Target, a VOC domain-containing protein from the Nitrospinae/Tectomicrobia group: MDFSFDHVHLICRDVKGMAEFFERVFGGERILDDPDFHGAPNIVVRVGAAKVFCRGVRPNEKPGPSCGGSVMGLDHFSFTVEDTREAAEFVRARGARFIREPGPSGLGGRWTAYIQAPEEVRIELSQRTI

Starting nanobody binder, numbered sequentially along the chain: QVQLQESGGGLVQPGGSLRLSCSASGSLSNINAMGWYRQALGKQRELVANILSTGSTYYIDSVKGRFTISRDNAKNMVYLQMNSLKPEDTAVYFCNALIRIGSYGSKFTEYWGQGTQVTVSS

Co-folded model of the target and the binder:
């Protein structure tokens, strides 16, 4: 039995804006645009091998509030890059704002950076080591 | 290989308008985005406006409501309509294309035009 990571699922107030952020900043490819995914819109953007679901709030949902700091549970997610400093300049040129600039503070001394996405979502860029 | 050629720059008074054009030629498949960047004297190049292959547009705050990016796919042209120009819009404007390469990876090649000067002065 083999498992593979499929996607990150984001509940968004601004579904279009979130999807466009991944398309603009990361060069993501919109692979699905469903206006009614069980009662709310869903746009799926592919970034390399990963998928990001940008979904609206469904009629009977009460999602917890967004938090601007560290949270219990899922705190952030990460994209692997070959060169973190080069990737940081790529996303900066496309309007990304940094929570933390590139530096060698990642696991095993790998270079990482942290990017502020819309709606308090935090994204790490992490240097490939394997 | 992609080649980009800008035109439409010049000298204009504050409040005036200019329309920049960018002609693209070469291997134009797999364009992810095209856009306009500018570089003022002594400053770093900055994004001004961007248009994705999906048609979605983006503008930096300082130009929203004044600038409009558009694309004519039949002519392989990208335009930047610049209205209500201000002295702070003075810069060299560059056309940019981001081309996706490879089938499943997020690998890209960027192409740049040579730039066109826009000068806004009284």
């Amino acid at each position: 039995m083999d498992f593979s990571f499929d996607h990150v699922h984001l509940i968004c107030r601004d579904v279009k804006g979130m999807a466009e952020f991944f398309e603009r900043v990361f060069g993501g490819e919109r692979i699905l645009d469903d206006p009614d995914f069980h009662g709310a819109p869903n746009i799926v953007v592919r970034v390399g091998a990963a998928k990001v679901f940008c979904r609206g709030v469904r009629p009977n949902e009460k999602p917890g509030p967004s938090c601007g700091g560290s949270v219990m549970g899922l705190d952030h997610f990460s994209f692997t890059v070959e060169d973190t400093r080069e990737a940081a300049e790529f996303v900066r040129a496309r309007g990304a704002r940094f929570i933390r600039e590139p530096g060698p503070s990642g696991l095993g001394g790998r270079w990482t950076a942290y990017i502020q996405a819309p709606e308090e979502v935090r994204i790490e860029l992490s240097q490939r080591t394997i | 290989q992609v080649q980009l050629q800008e035109s439409g720059g010049g000298l204009v008074q504050p409040g005036g308008s200019l329309r920049l054009s960018c002609s693209a030629s070469g291997s134009l498949s797999n364009i992810n985005a095209m856009g306009w960047y500018r570089q003022a004297l002594g400053k770093q190049r900055e994004l001004v406006a961007n248009i994705l292959s999906t048609g979605s547009t983006y503008y930096i705050d300082s130009v929203k409501g004044r600038f409009t990016i558009s694309r004519d796919n039949a002519k392989n042209m990208v335009y930047l309509q610049m209205n209500s120009l201000k002295p702070e819009d003075t810069a060299v404007y560059f056309c940019n294309a981001l081309i996706r390469i490879g089938s499943y990876g997020s690998k890209f090649t960027e192409y740049w035009g040579q730039g066109t000067q826009v000068t806004v002065s009284s």

All structures and outcomes below were computed, and none was measured experimentally.

## Trial 1

Introduced into the binder, N32H+T54S+Y58Q+F108L improved predicted affinity, and the variant became the current lead. In CDR1, N32 had hydrogen-bonded to the backbone of target G27. H32 bonded to the backbone of target E23 instead and lay against both residues. Q58 kept the tyrosine's contact with target R24, S54 made no lasting contact, and L108 held target G27 but lost F90.

Elsewhere, binder Y104 gained a backbone hydrogen bond to target R46 and binder E110 reached target F90, while framework Y37 and L47 released target A93 and R94. No single swap could be credited.

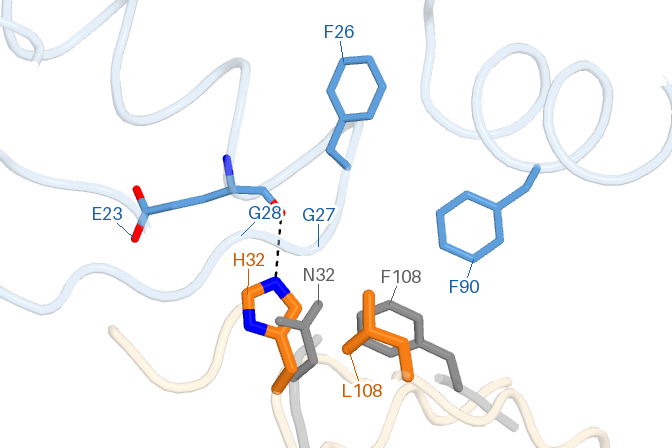
N32H and F108L near target E23, G27 and F90, with old side chains in gray, new ones in orange and target residues in blue. These views use one predicted model apiece and draw its polar contacts as dashes; the text counts only contacts that most of the models share.

## Trial 2

T57Q+L98Y+S106P on the binder sent predicted binding far below that of the current lead. In CDR3, L98 had rested on target F90 and S106 on target G48, whereas T57 in CDR2 had no stable partner. The variant could not be placed reliably. Tyrosine may have crowded the F90 site, or proline may have distorted the loop.

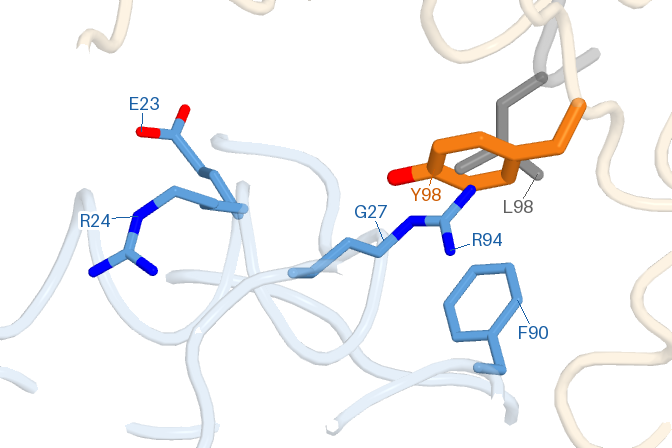
L98Y with target G27, F90 and R94.

## Trial 3

Variant Q58Y+R100E+L108Y led to a large loss of predicted affinity and was dropped. Binder R100 had hydrogen-bonded to the backbone of target G27 and G28 and leaned on E29, while binder Q58 and L108 had touched target R24 and G27, respectively. No dependable pose emerged. Glutamate cannot donate arginine's hydrogen bonds and might be repelled by target E29, making R100E a plausible contributor.

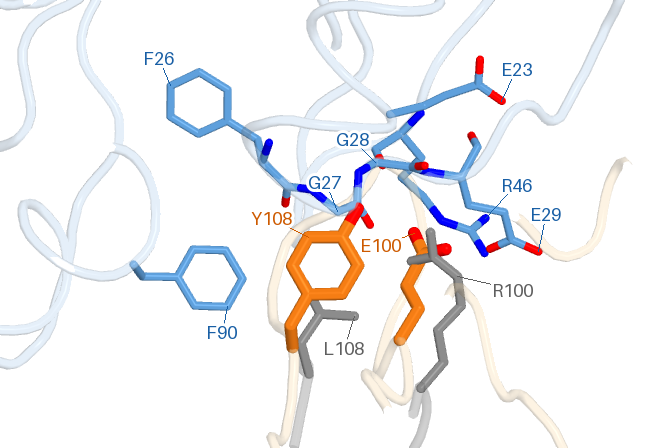
L108Y and R100E laid onto the earlier pose, near target G27, G28, E29 and F90.

## Trial 4

As a result of S56K+R100S+Y104D, predicted affinity decreased sharply, and the current lead stayed. All three original residues had made hydrogen bonds: S56 to target E20, R100 to target G27 and G28, and Y104, through its backbone, to target R46. The new arrangement was uncertain, but serine was probably too short to stand in for arginine.

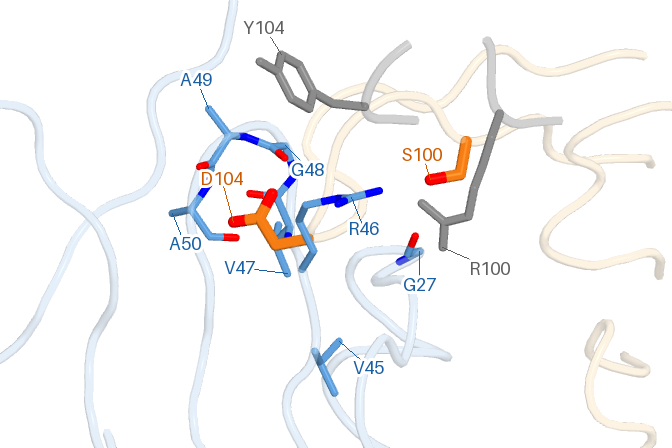
Y104D and R100S overlaid on the earlier pose, with target G27, R46 and G48.

## Trial 5

The H32K+R100K+S106P variant was predicted to bind far less avidly than the current lead. The swaps altered the binder's partners for target E23, the G27 to E29 stretch and G48, and left no trustworthy pose. Keeping a positive charge at position 100 was not enough in this combination. Lysine lacks arginine's flat array of hydrogen-bond donors, although the lost histidine or the proline could equally have been responsible.

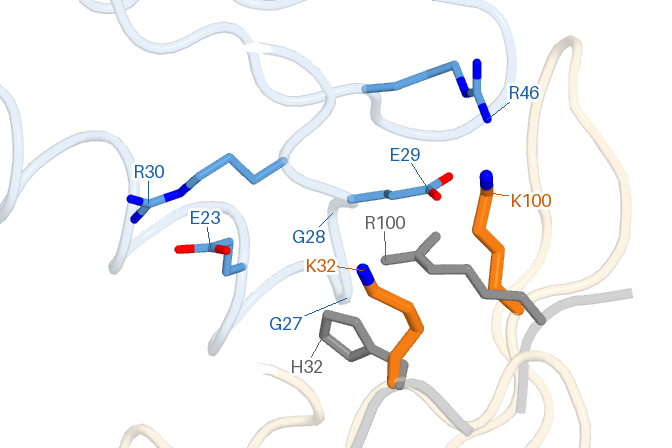
H32K and R100K placed on the earlier pose, beside target E23, G27, G28 and E29.

## Trial 6

H32F+L52F+L98Q+R100S was annotated as strongly affinity-reducing in the prediction and was set aside. Binder H32 and L52 had both touched target E23, and binder L98 had touched target F90. With no credible complex to inspect, one possible cause was the removal of the side chains at 32 and 100 that had hydrogen-bonded to the target backbone.

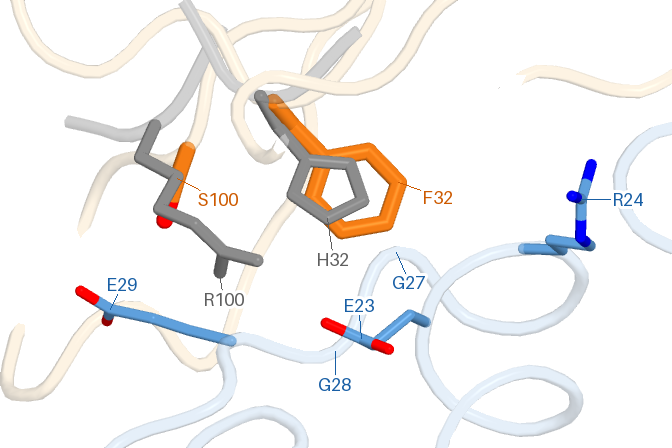
H32F and R100S mapped onto the earlier pose, with target E23, G27, G28 and E29.

## Trial 7

Once in the binder, L98D+L108V gave an improved predicted affinity and was carried forward. D98 traded leucine's nonpolar contact with target F90 for a salt bridge to target R94. V108 kept its predecessor's contact with target G27 and picked up F90, so the aromatic ring still had a hydrophobic partner. In the framework, Y37 settled against target A93 and R94, and L47 against target R24. The shares of the two swaps could not be separated.

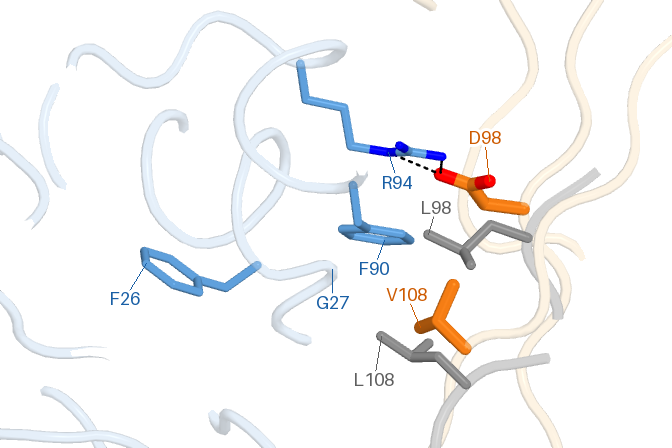
L108V and L98D with target G27, F90 and R94.

## Trial 8

With I31F+S54T+D98L on the binder, predicted binding went up, making this the current lead. Restoring L98 gave up the salt bridge to target R94 and recovered the contact with F90. Binder Y37 and N96 now hydrogen-bonded to target R94, perhaps compensating for the aspartate.

Neither I31 nor F31 engaged the target steadily, and T54 lost serine's faint touch on target E23. Binder S56 also lost its bond to target E20, and binder V108 left target G27. These contacts did not clearly explain the gain.

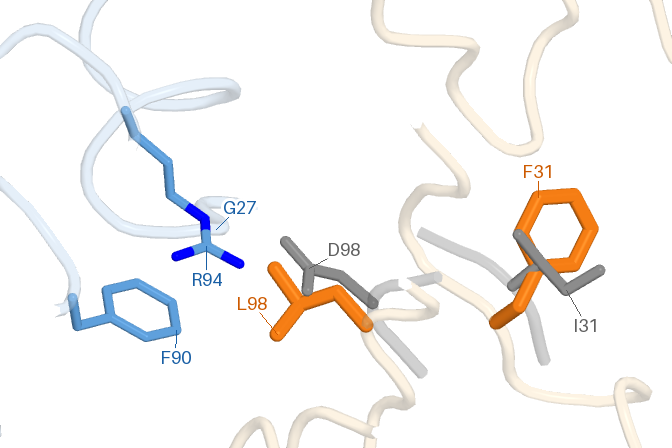
D98L and I31F, shown with target G27, F90 and R94.

## Trial 9

Variant L52F+Q58Y+L98R+E110D produced a steep loss of predicted affinity and was not kept. Binder L52 had touched target E23, and binder Q58 had lain on target R24 while bonding to the E20 backbone. Binder L98 and E110 had shared target F90, with E110 also forming a salt bridge to target R94. The new pose was unresolved. Arginine at 98 may have repelled target R94, and the shorter aspartate may have struggled to reach it.

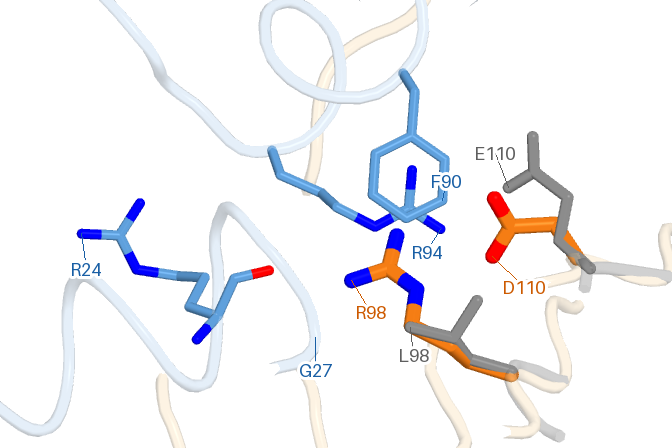
L98R and E110D laid onto the earlier pose, near target F90 and R94.

## Trial 10

Following F31I+H32N+Q58Y, computed affinity decreased greatly, leaving the current lead in place. All three swaps restored starting residues, yet no reliable placement resulted. Binder H32 and Q58 had hydrogen-bonded to the backbone of target E23 and E20, respectively, while binder F31 had no steady contact. At least one of the three evidently mattered in this background.

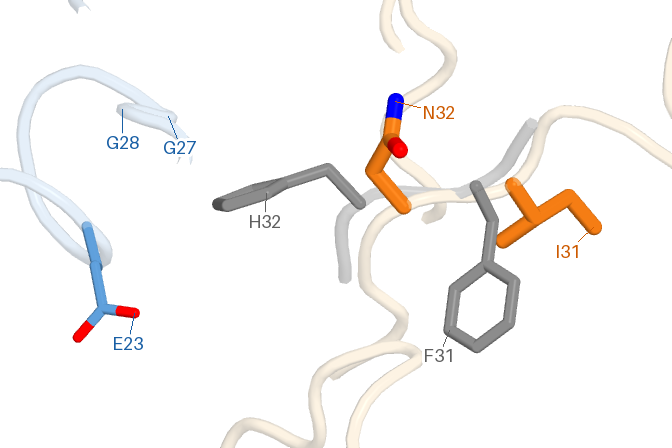
H32N and F31I overlaid on the earlier pose, with target E23, G27 and G28.

## Trial 11

The N96D+L98M+R100L+Y104R variant was expected to bind much less avidly than the current lead. The replaced CDR3 residues had contacted target R94, F90, G27 with E29, and R46, in that order. Their successors' contacts could not be established. Leucine's side chain cannot hydrogen-bond to the backbone of target G27, which again cast suspicion on losing R100.

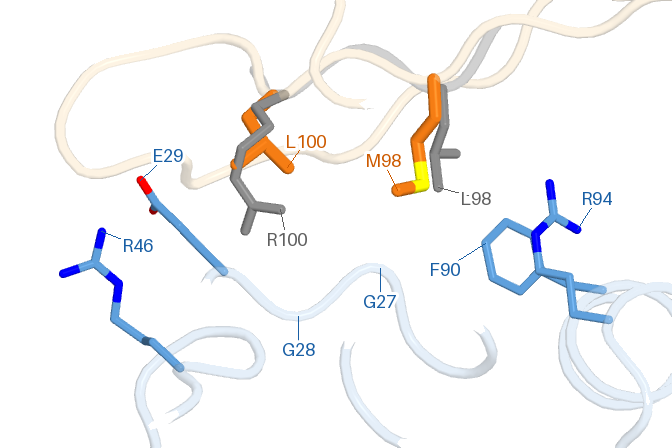
R100L and L98M set on the earlier pose, near target G27, E29, F90 and R94.

## Trial 12

The prediction marked H32N+L52F+Q58Y+V108F as strongly affinity-reducing, and the swaps were discarded. N32 moved its hydrogen bond from the backbone of target E23 back to G27. F52 spread over target E23 and R24, Y58 touched target E20 and R24 without glutamine's hydrogen bond, and F108 sat on target G27 instead of F90.

Binder N96 lost its bond to target R94, and binder Y104 exchanged its backbone bond to target R46 for contact with G48 and A49. The added aromatic packing apparently did not make up for the lost hydrogen bonds.

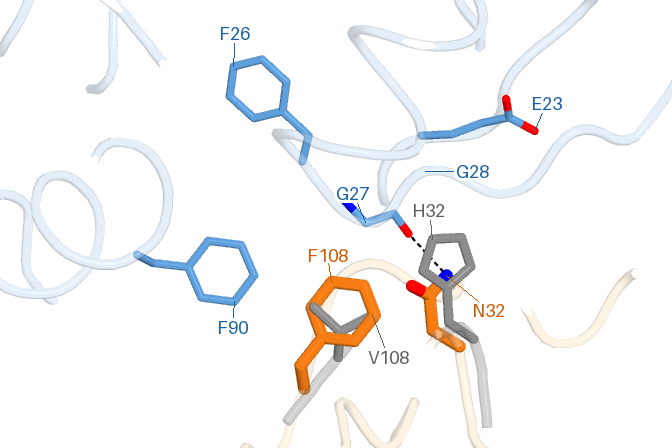
H32N and V108F with target E23, G27 and F90.

## Trial 13

Introducing H32F+L98K+R100E+S106L severely compromised predicted affinity, so the current lead stood. The variant had no convincing pose. Judging from the old contacts, it removed the donors to the backbone of target E23 and G27, and may have put like charges together, with K98 near target R94 and E100 near target E29. L106 also added bulk where serine had met target G48.

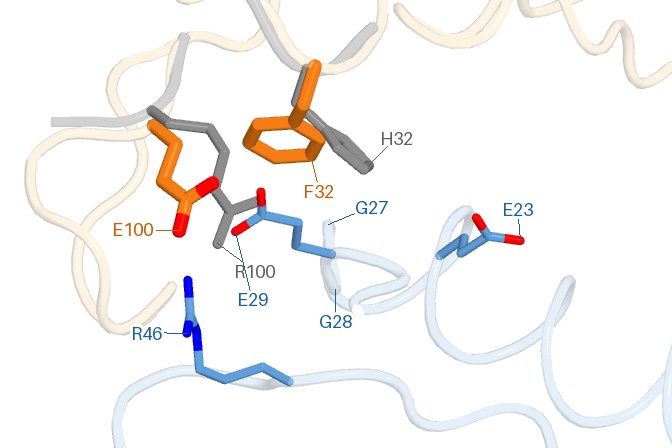
H32F and R100E placed on the earlier pose, beside target E23, G27 and E29.

## Trial 14

L98V+Y104R+S106A on the binder moved predicted binding up, and the variant took over as the current lead. Each position kept its partner: V98 lay on target F90, A106 on target G48, and R104 retained the backbone hydrogen bond to target R46. A main-chain bond can survive a change of side chain, which may be why arginine was tolerated. The unchanged contacts left the improvement itself unexplained.

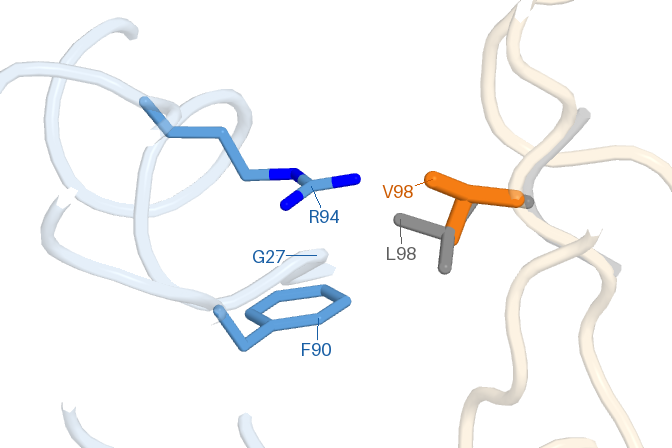
L98V with target G27, F90 and R94.

## Trial 15

Variant H32Y+N50W+L52M+N96S showed a large predicted affinity loss and went no further. Binder H32 and L52 had engaged target E23, binder N50 had only grazed target R24, and binder N96 had hydrogen-bonded to target R94. The modelled complex was too uncertain to interpret. Tyrosine and tryptophan might have crowded the helix carrying target E23 and R24, or serine might have fallen short of R94.

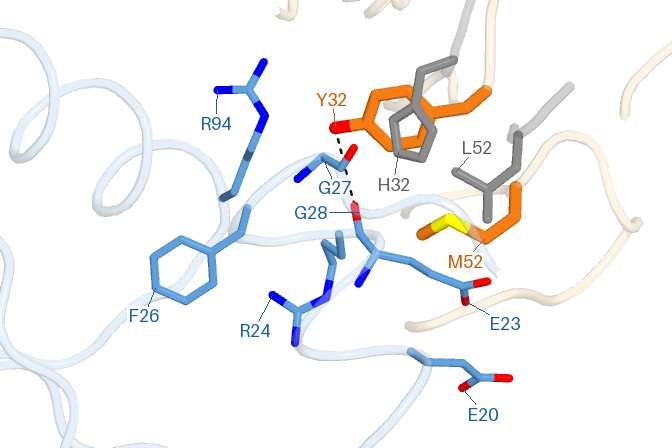
H32Y and L52M with target E20, E23, R24 and G27.

## Trial 16

As a result of Q58D+A106H+E110M, predicted affinity fell far below that of the current lead. Binder Q58 had rested on target R24, and binder A106 on target G48. No firm pose was obtained, but methionine could not have kept E110's salt bridge to target R94, and histidine may have been too large at 106.

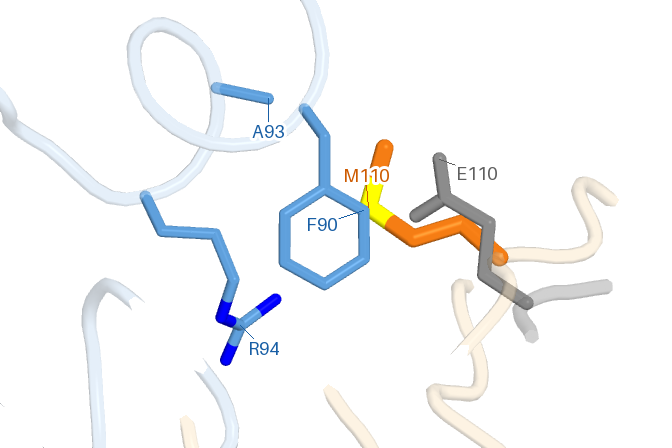
E110M with target F90, A93 and R94.

## Resulting design

The best design came from trial 14 and differed from the start by I31F+N32H+Y58Q+L98V+Y104R+S106A+F108V. It was predicted to bind far better than the starting nanobody, with moderate confidence in the modelled interface.

Final sequence: QVQLQESGGGLVQPGGSLRLSCSASGSLSNFHAMGWYRQALGKQRELVANILSTGSTQYIDSVKGRFTISRDNAKNMVYLQMNSLKPEDTAVYFCNAVIRIGSRGAKVTEYWGQGTQVTVSS

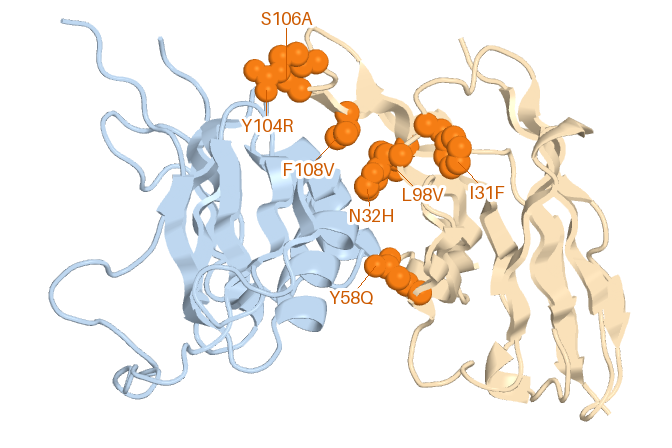
The whole final complex, with the target in pale blue, the binder in pale orange and side chains that differ from the start as orange spheres.

## What the target wants

The predictions favored hydrogen-bond donors facing the target's backbone: binder H32 for target E23, and binder R100 for target G27 and G28, beside acidic E29. Around target F90, they favored compact aliphatic side chains at binder 98 and 108, ending with valine at both, although aspartate at 98 also featured in one gain. Target R94 was best served by polar partners, namely a salt bridge from binder E110 and hydrogen bonds from binder Y37 and N96. Binder L52 on target E23, binder L47 and Q58 on target R24, a small residue at 106 against target G48, and the backbone of 104 at target R46 completed the interface.

The predictions disfavored every variant that replaced binder H32, R100, N96 or E110. The same held for variants bringing aromatic rings to 52, 58, 98 or 108, a positive charge to 98, or proline or a bulky residue to 106. Because the swaps always came in groups, these preferences remain inferences from combinations.